# Minibinder variants against a Dyadobacter Hpt domain-containing protein

The starting design was an 89-residue minibinder that lay with its third and fourth helices against a largely helical face of an Hpt domain-containing protein from Dyadobacter. All structures and binding effects here are model predictions, and experiments might show something different.

Target sequence: MTLNINSSLDVTYLSQVYGDDASIISMIFEAFVSDSYPRWMGLKQTLDAGNLAEAASVVHGIKPSFTMTGITWLRPKVEEMERAIKANADADTLFNFYAEISAELGPLIPILEEESKRLASL

Starting design: SEFNAKKVVAEKGVDEIVEMLRRKLKVAHRAGDLSGILAVVTQAHHVIARYSQLAERGELDAEVSRAHRKKLHRFVEEVRAAFREVRAQ

A model of the two together, with the target as the first chain:
């Protein structure tokens, strides 16, 4: 049974790990939208304030969510950003990481919302 | 730092695996930690996938694999309940 998950996500990963468990995939998408993404959005203020210890903690904590949700291609960029934060990279460097990743996440949010609702109805 | 289902299945029986995951679930549930709850369900699904793979390769009896996967799917229902409870708050 193929779930036909939107190809903007890593459907190979999602299929290999979760199989046809639509309700679990729906829960994972819901949690990314309702929990992980708000925490990511709050990271801008943390970086603007120069609170690098908190920024590293936030990035470390949400890093697994990128893989679990099937946004697997962004996991290495998030890891690179975490390393840069821990190395006390300058504000421009950290802002560029944040901006680049945010630009990719924004369009995925409505996709995750729509797919979460569809998968919950199966 | 990633969960390693191959190592876990090689080292532990299915009942021990479910108990290990249940302990992780209890910690995440008490903390209201949605990300932690989801990590547990993802880990359970990695184990389910590993049992399927071993059966496909003839390295695990097909009926044993099915029984193991059924136990893990029952545990996944516990994780769903915990997720819904935390989300409702």
């Amino acid at each position: 049974m193929t779930l036909n998950i939107n190809s903007s996500l890593d459907v190979t990963y999602l299929s290999q790990v979760y199989g046809d468990d639509a309700s679990i995939i729906s829960m994972i998408f819901e949690a990314f939208v309702s929990d992980s993404y708000p925490r990511w959005m709050g990271l801008k203020q943390t970086l603007d304030a120069g609170n690098l210890a908190e920024a590293a903690s936030v990035v470390h904590g949400i890093k697994p969510s990128f893989t679990m949700t099937g946004i697997t291609w962004l996991r290495p960029k998030v890891e690179e950003m975490e390393r840069a934060i821990k190395a006390n990279a300058d504000a421009d460097t950290l802002f560029n990481f944040y901006a680049e990743i945010s630009a990719e996440l924004g369009p995925l949010i409505p996709i995750l919302e729509e797919e979460s609702k569809r998968l919950a109805s199966l | 730092s990633e969960f390693n289902a191959k190592k876990v299945v090689a080292e532990k029986g299915v009942d021990e695996i479910v108990e290990m995951l249940r302990r992780k679930l209890k910690v995440a549930h008490r903390a209201g930690d949605l990300s932690g709850i989801l990590a547990v369900v993802t880990q359970a699904h990695h184990v389910i996938a590993r049992y399927s793979q071993l059966a496909e390769r003839g390295e695990l009896d097909a009926e044993v694999s099915r029984a193991h996967r059924k136990k893990l799917h029952r545990f996944v229902e516990e994780v769903r309940a915990a997720f819904r409870e935390v989300r409702a708050q």

On binder helix 3, L38 rested against target M27, I28 and A31, and V41 against target I24. T42 hydrogen-bonded to target Y18 and touched M68, while H45 and H46 both met target V17. S35 and H45 formed hydrogen bonds to target D35 and D21, respectively.

On helix 4, V76 touched target I24, and F83 covered target M27 and A31. Two binder arginines made salt bridges, R80 with target D21 and R87 with target E30. Each round was compared with the working design, meaning the best sequence up to that point.

## Round 1: R80K

Introduced into this binder, R80K was predicted to be neutral for binding. Lysine kept the positive charge and did what arginine had done, pairing with target D21, hydrogen-bonding to S23 and lying along I24 and M27. Binder R84 also came against target M27. The mutation was not kept in this round.

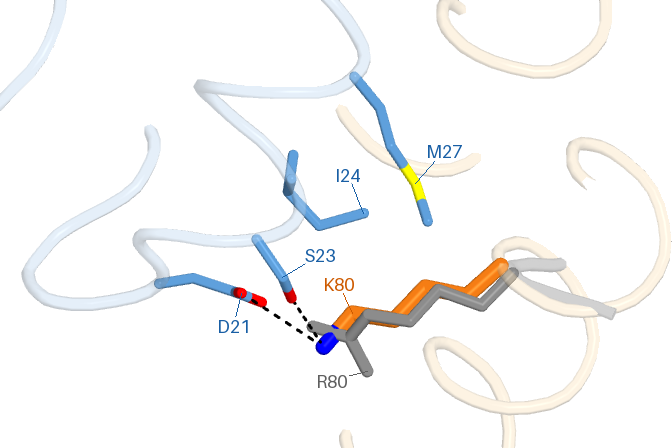
Binder R80K beside target D21, S23, I24 and M27, with the old side chain in gray, the new one in orange and target residues in blue. Dashes in these pictures mark polar contacts in a single prediction; a bond that most other predictions lack is treated as absent in the text.

## Round 2: F83T

The sequence containing F83T was predicted to bind the target more loosely. The phenylalanine on helix 4 had spanned target M27 and A31, whereas threonine reached only M27. Binder L34 gained contact with target A31, but L38 lost it, H45 lost its hydrogen bond to target D21, and R80 left target M27. A short, polar side chain probably covered this nonpolar patch too poorly. The working design retained F83.

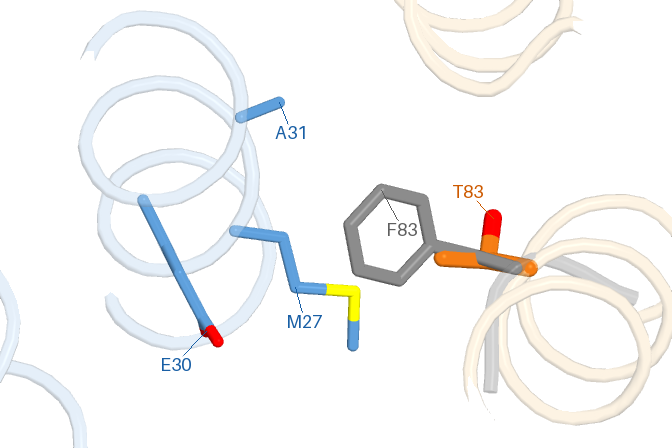
Binder F83T with target M27, E30 and A31.

## Round 3: S35M/F83Y

The predicted change in binding for S35M/F83Y was a large increase. On helix 3, methionine gave up the serine's hydrogen bond to target D35 and settled against A31, F32, S65 and M68. On helix 4, tyrosine no longer touched target A31 but stayed on M27, adding hydrogen bonds to that residue's backbone and to E30. Elsewhere, binder A39 met target M68, R84 met target M27 and R87 hydrogen-bonded to target S34, while L38 lost target A31.

Burying a flexible, nonpolar side chain may have been worth more than a hydrogen bond that competes with water, but this round could not separate the two mutations. Both entered the working design.

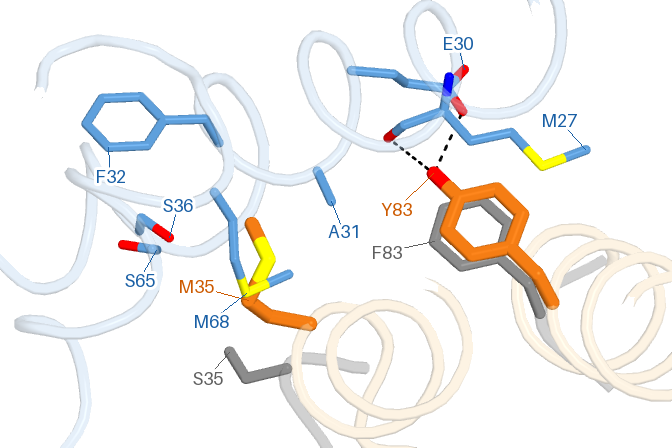
Binder S35M/F83Y among target M27, E30, A31, F32, S36, S65 and M68.

## Round 4: R80K

In silico, R80K raised affinity for the target when added to S35M/F83Y. Lysine again reproduced the arginine's contacts with target D21, S23, I24 and M27, and the only other difference was that binder H45 stopped packing against target D21. These contacts did not explain why a previously neutral mutation now helped. K80 was carried forward.

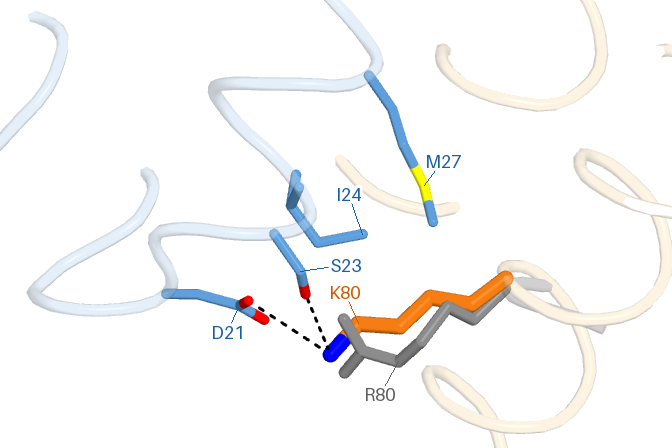
Binder R80K with target D21, S23, I24 and M27.

## Round 5: A49L

With A49L, the binder was expected to bind about as tightly as before. The alanine on helix 3 had made no lasting contact, and the longer leucine only grazed target Q16 and V17. The position probably lay too near the rim for the added bulk to bury much surface. A49 stayed.

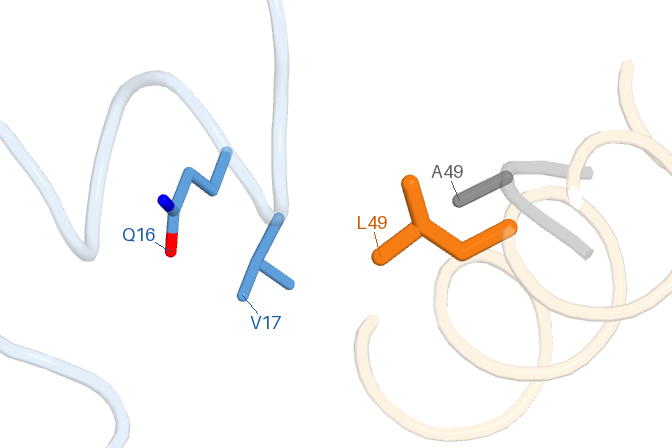
Binder A49L near target Q16 and V17.

## Round 6: E2R

E2R was a neutral change for modelled binding. The glutamate, in a loop at the binder's N-terminus, had brushed target R75, and arginine found no stable partner. Reversing the charge near a target arginine might have been costly, but the original contact was apparently too marginal to matter. The mutation was set aside.

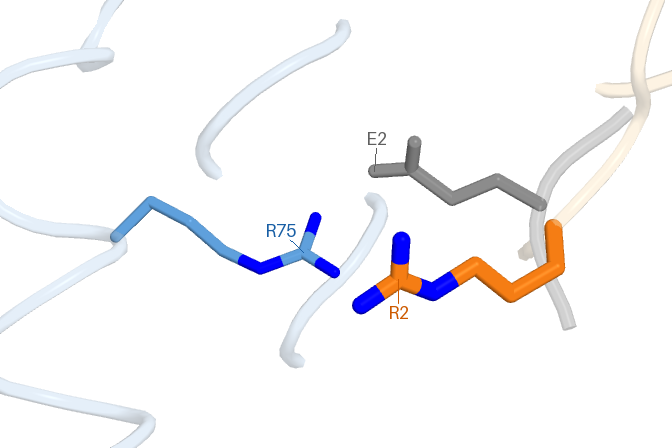
Binder E2R and target R75.

## Round 7: V76M/Y83R

The sequence containing V76M/Y83R bound more loosely in the prediction. Both sites were on helix 4. Methionine lost the valine's contact with target I24. Arginine stayed on target M27 and formed a salt bridge with E30, but gave up the tyrosine's hydrogen bond to the M27 backbone.

Binder K80 also lost its links to target D21 and S23, and R84 came off target M27. The new charge pair seemingly could not offset these losses along the helix, although neither mutation could be blamed alone. Both were dropped.

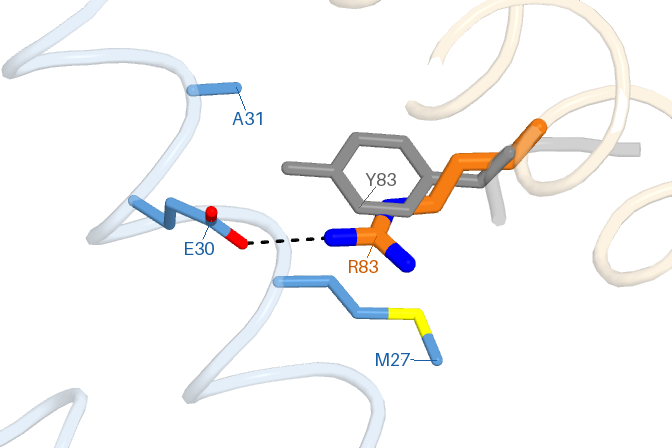
Binder Y83R with target M27, E30 and A31.

## Round 8: V41G

For V41G, the computed change in binding was an increase. The valine on helix 3 had pressed against target I24, which glycine scarcely reached. Binder V76 also lost target I24, while H45 regained its packing against target D21.

Glycine usually destabilizes a helix, and the contacts offered no clear reason for the gain. Removing the branched side chain may have let neighboring residues sit more comfortably. G41 joined the working design.

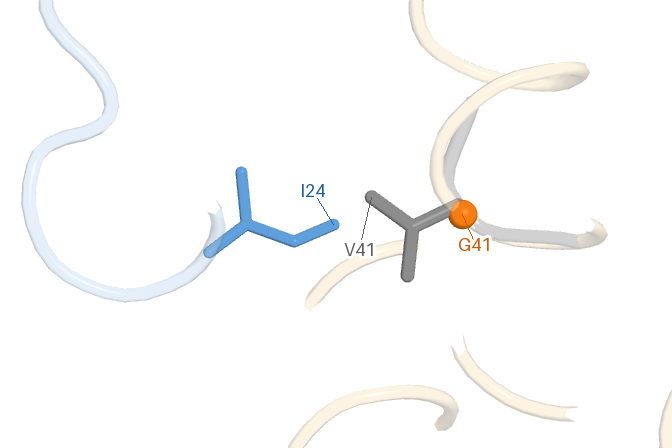
Binder V41G next to target I24.

## Round 9: H45Y/R74A

In silico, H45Y/R74A left affinity essentially unaltered. Tyrosine on helix 3 matched the histidine, lying against target V17, Y18, D21 and I24 and hydrogen-bonding to D21. Position 74 on helix 4 had no regular target contact as either residue. Binder E77 ended up near the similarly charged target D21. The larger ring appeared to add little, and neither mutation was kept.

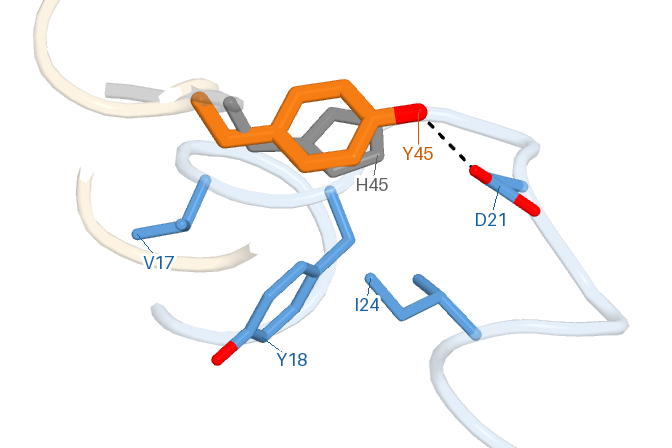
Binder H45Y with target V17, Y18, D21 and I24.

## Round 10: A62P/R87K

With A62P/R87K, the binder was expected to hold the target about as tightly. Position 62 on helix 4 stayed clear of the target. Farther along that helix, K87 still leaned on target E30 but lacked the arginine's salt bridge to it and the hydrogen bond to S34. This suggested that those polar links contributed little. The working design was unchanged.

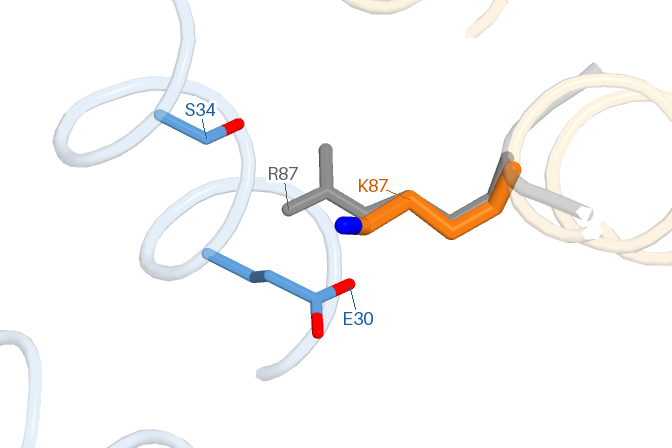
Binder R87K beside target E30 and S34.

## Round 11: H46K/R87K

Introduced together, H46K/R87K made no appreciable difference to predicted binding. K46 on helix 3 rested on target V17 as histidine had, presumably through the hydrocarbon part of its side chain. K87 touched target E30 and this time kept the hydrogen bond to S34, though the salt bridge was again absent. The pair was not carried forward.

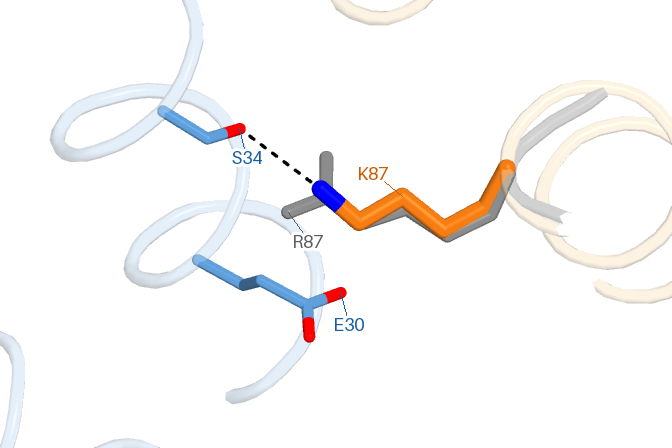
Binder R87K with target E30 and S34.

## Round 12: L34F

The sequence containing L34F was modelled to bind with much the same tightness. The leucine on helix 3 had only skimmed target S34, and phenylalanine made similarly faint contact with target A31 and D35. As at position 49, a bigger nonpolar group seemed to find nowhere to bury itself. L34 was retained.

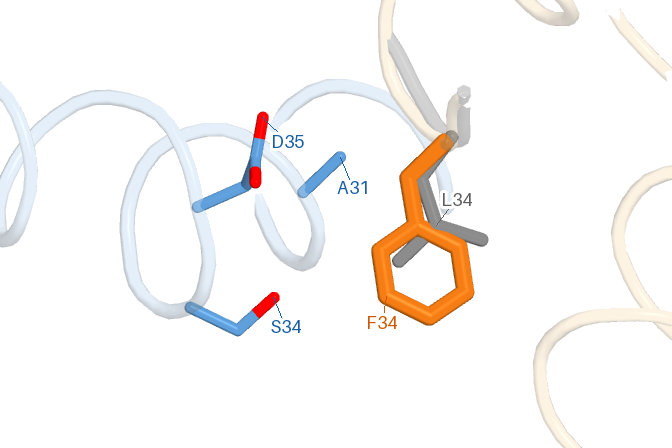
Binder L34F near target A31, S34 and D35.

## Round 13: R84K

No real change in binding was computed for R84K. Both side chains reached from helix 4 to lie against target M27. That contact probably relied on the aliphatic stem that arginine and lysine share. The working design kept R84.

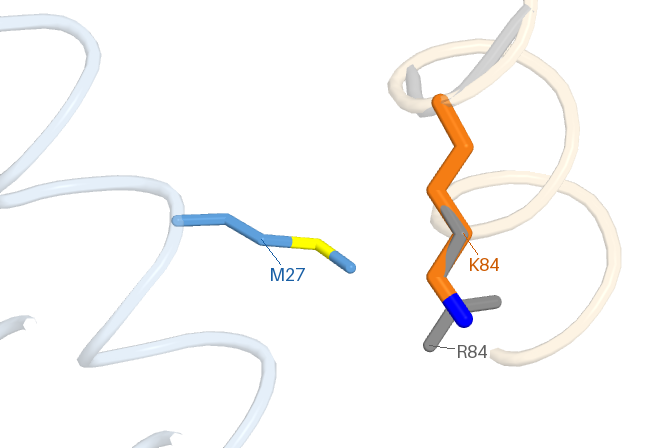
Binder R84K and target M27.

## Round 14: H45F

In silico, H45F did not noticeably alter affinity. Phenylalanine preserved the packing against target V17, Y18, D21 and I24 but could not hydrogen-bond to D21, and binder E77 again approached that aspartate. Since histidine, tyrosine and phenylalanine fared alike, ring packing probably mattered more here than the hydrogen bond. H45 remained.

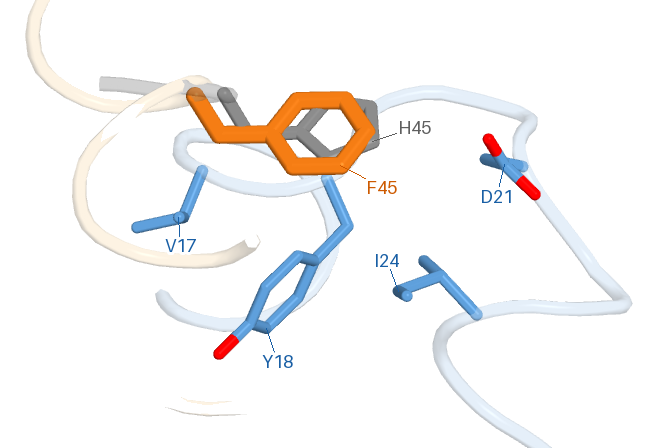
Binder H45F among target V17, Y18, D21 and I24.

## Round 15: Y83F

With Y83F, the binder was expected to bind roughly as tightly. In the working design, tyrosine lay on target M27 and A31 and hydrogen-bonded to the M27 backbone and E30. Phenylalanine lay on target M27 and E30 without either bond, and binder R87 lost its hydrogen bond to target S34.

The hydroxyl thus looked dispensable. That pointed to S35M as the likelier source of the gain in round 3, although the surrounding sequence had since changed. Y83 stayed.

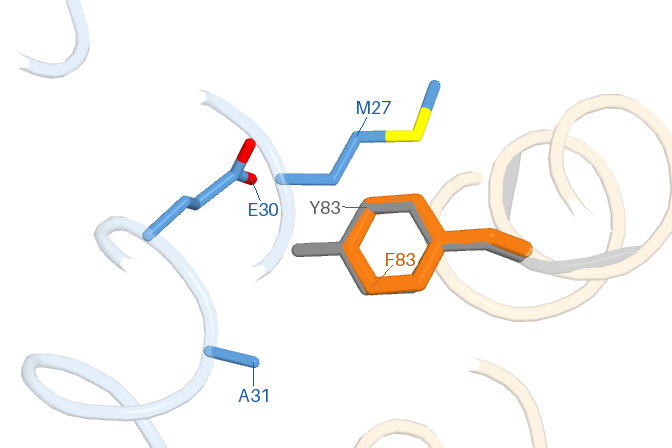
Binder Y83F with target M27, E30 and A31.

## Round 16: R87Y

Placed in the working design, R87Y was neutral for predicted binding. Tyrosine stayed against target E30 but made neither the salt bridge nor the hydrogen bond to target S34. Together with the lysine variants, this suggested that position 87 did not need a positive charge. The mutation was not adopted.

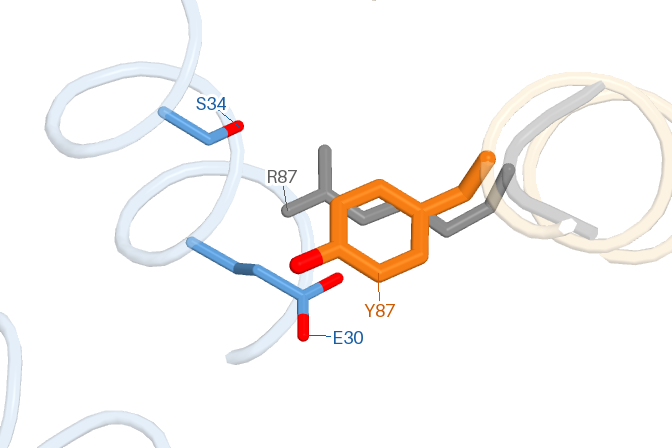
Binder R87Y beside target E30 and S34.

## Round 17: E2V/A49S

The sequence containing E2V/A49S was predicted to bind with about the same strength. The loop residue E2 by now formed a salt bridge with target R75, which valine did not contact. On helix 3, serine turned the alanine's slight touch on target Q16 into a hydrogen bond to its backbone. The two effects may have been small or may have cancelled, and neither mutation was kept.

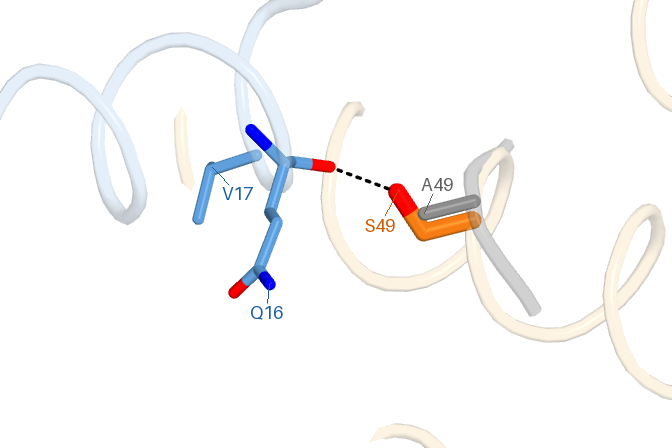
Binder A49S near target Q16 and V17.

## Final design: S35M/V41G/R80K/F83Y

The best design overall was the one reached in round 8, carrying S35M/V41G/R80K/F83Y. It was predicted to bind far better than the start, and its interface was modelled with confidence.

Final sequence: SEFNAKKVVAEKGVDEIVEMLRRKLKVAHRAGDLMGILAVGTQAHHVIARYSQLAERGELDAEVSRAHRKKLHRFVEEVKAAYREVRAQ

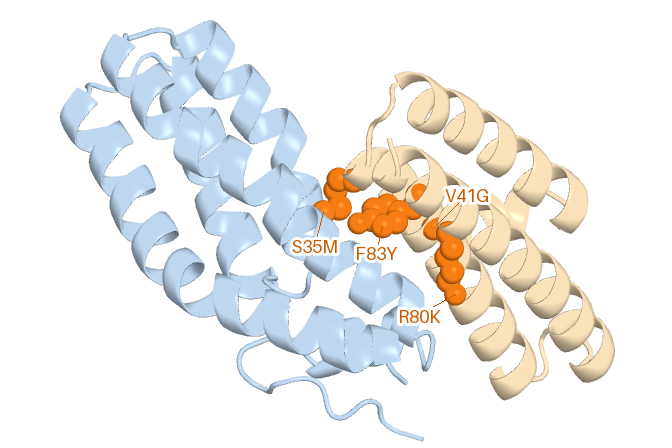
The whole final complex, with the target in pale blue, the binder in pale orange and side chains that differ from the start as orange spheres.

## What the target wants from a binder

The predictions favored nonpolar coverage of the target surface around M27, A31, F32 and M68. On binder helix 3, this came from methionine at 35, supported by L38, A39 and T42, with T42 also hydrogen-bonding to target Y18. Those three supporting positions were never varied. Glycine was preferred to valine at 41, and every ring tried at 45 served against target V17, Y18, D21 and I24.

On helix 4, the predictions favored an aromatic residue at 83 over target M27, with or without a hydroxyl. A long, basic side chain at 80 engaged target D21 and S23, and lysine outperformed arginine once S35M/F83Y was present. Binder positions 2, 34, 46, 49, 84 and 87 tolerated the substitutions tried, but extra bulk or altered polar contacts there brought no predicted gain.

The changes to avoid were those that removed the ring at 83. Threonine alone and arginine together with V76M both lowered predicted binding, and both disturbed other binder contacts with target D21 and M27.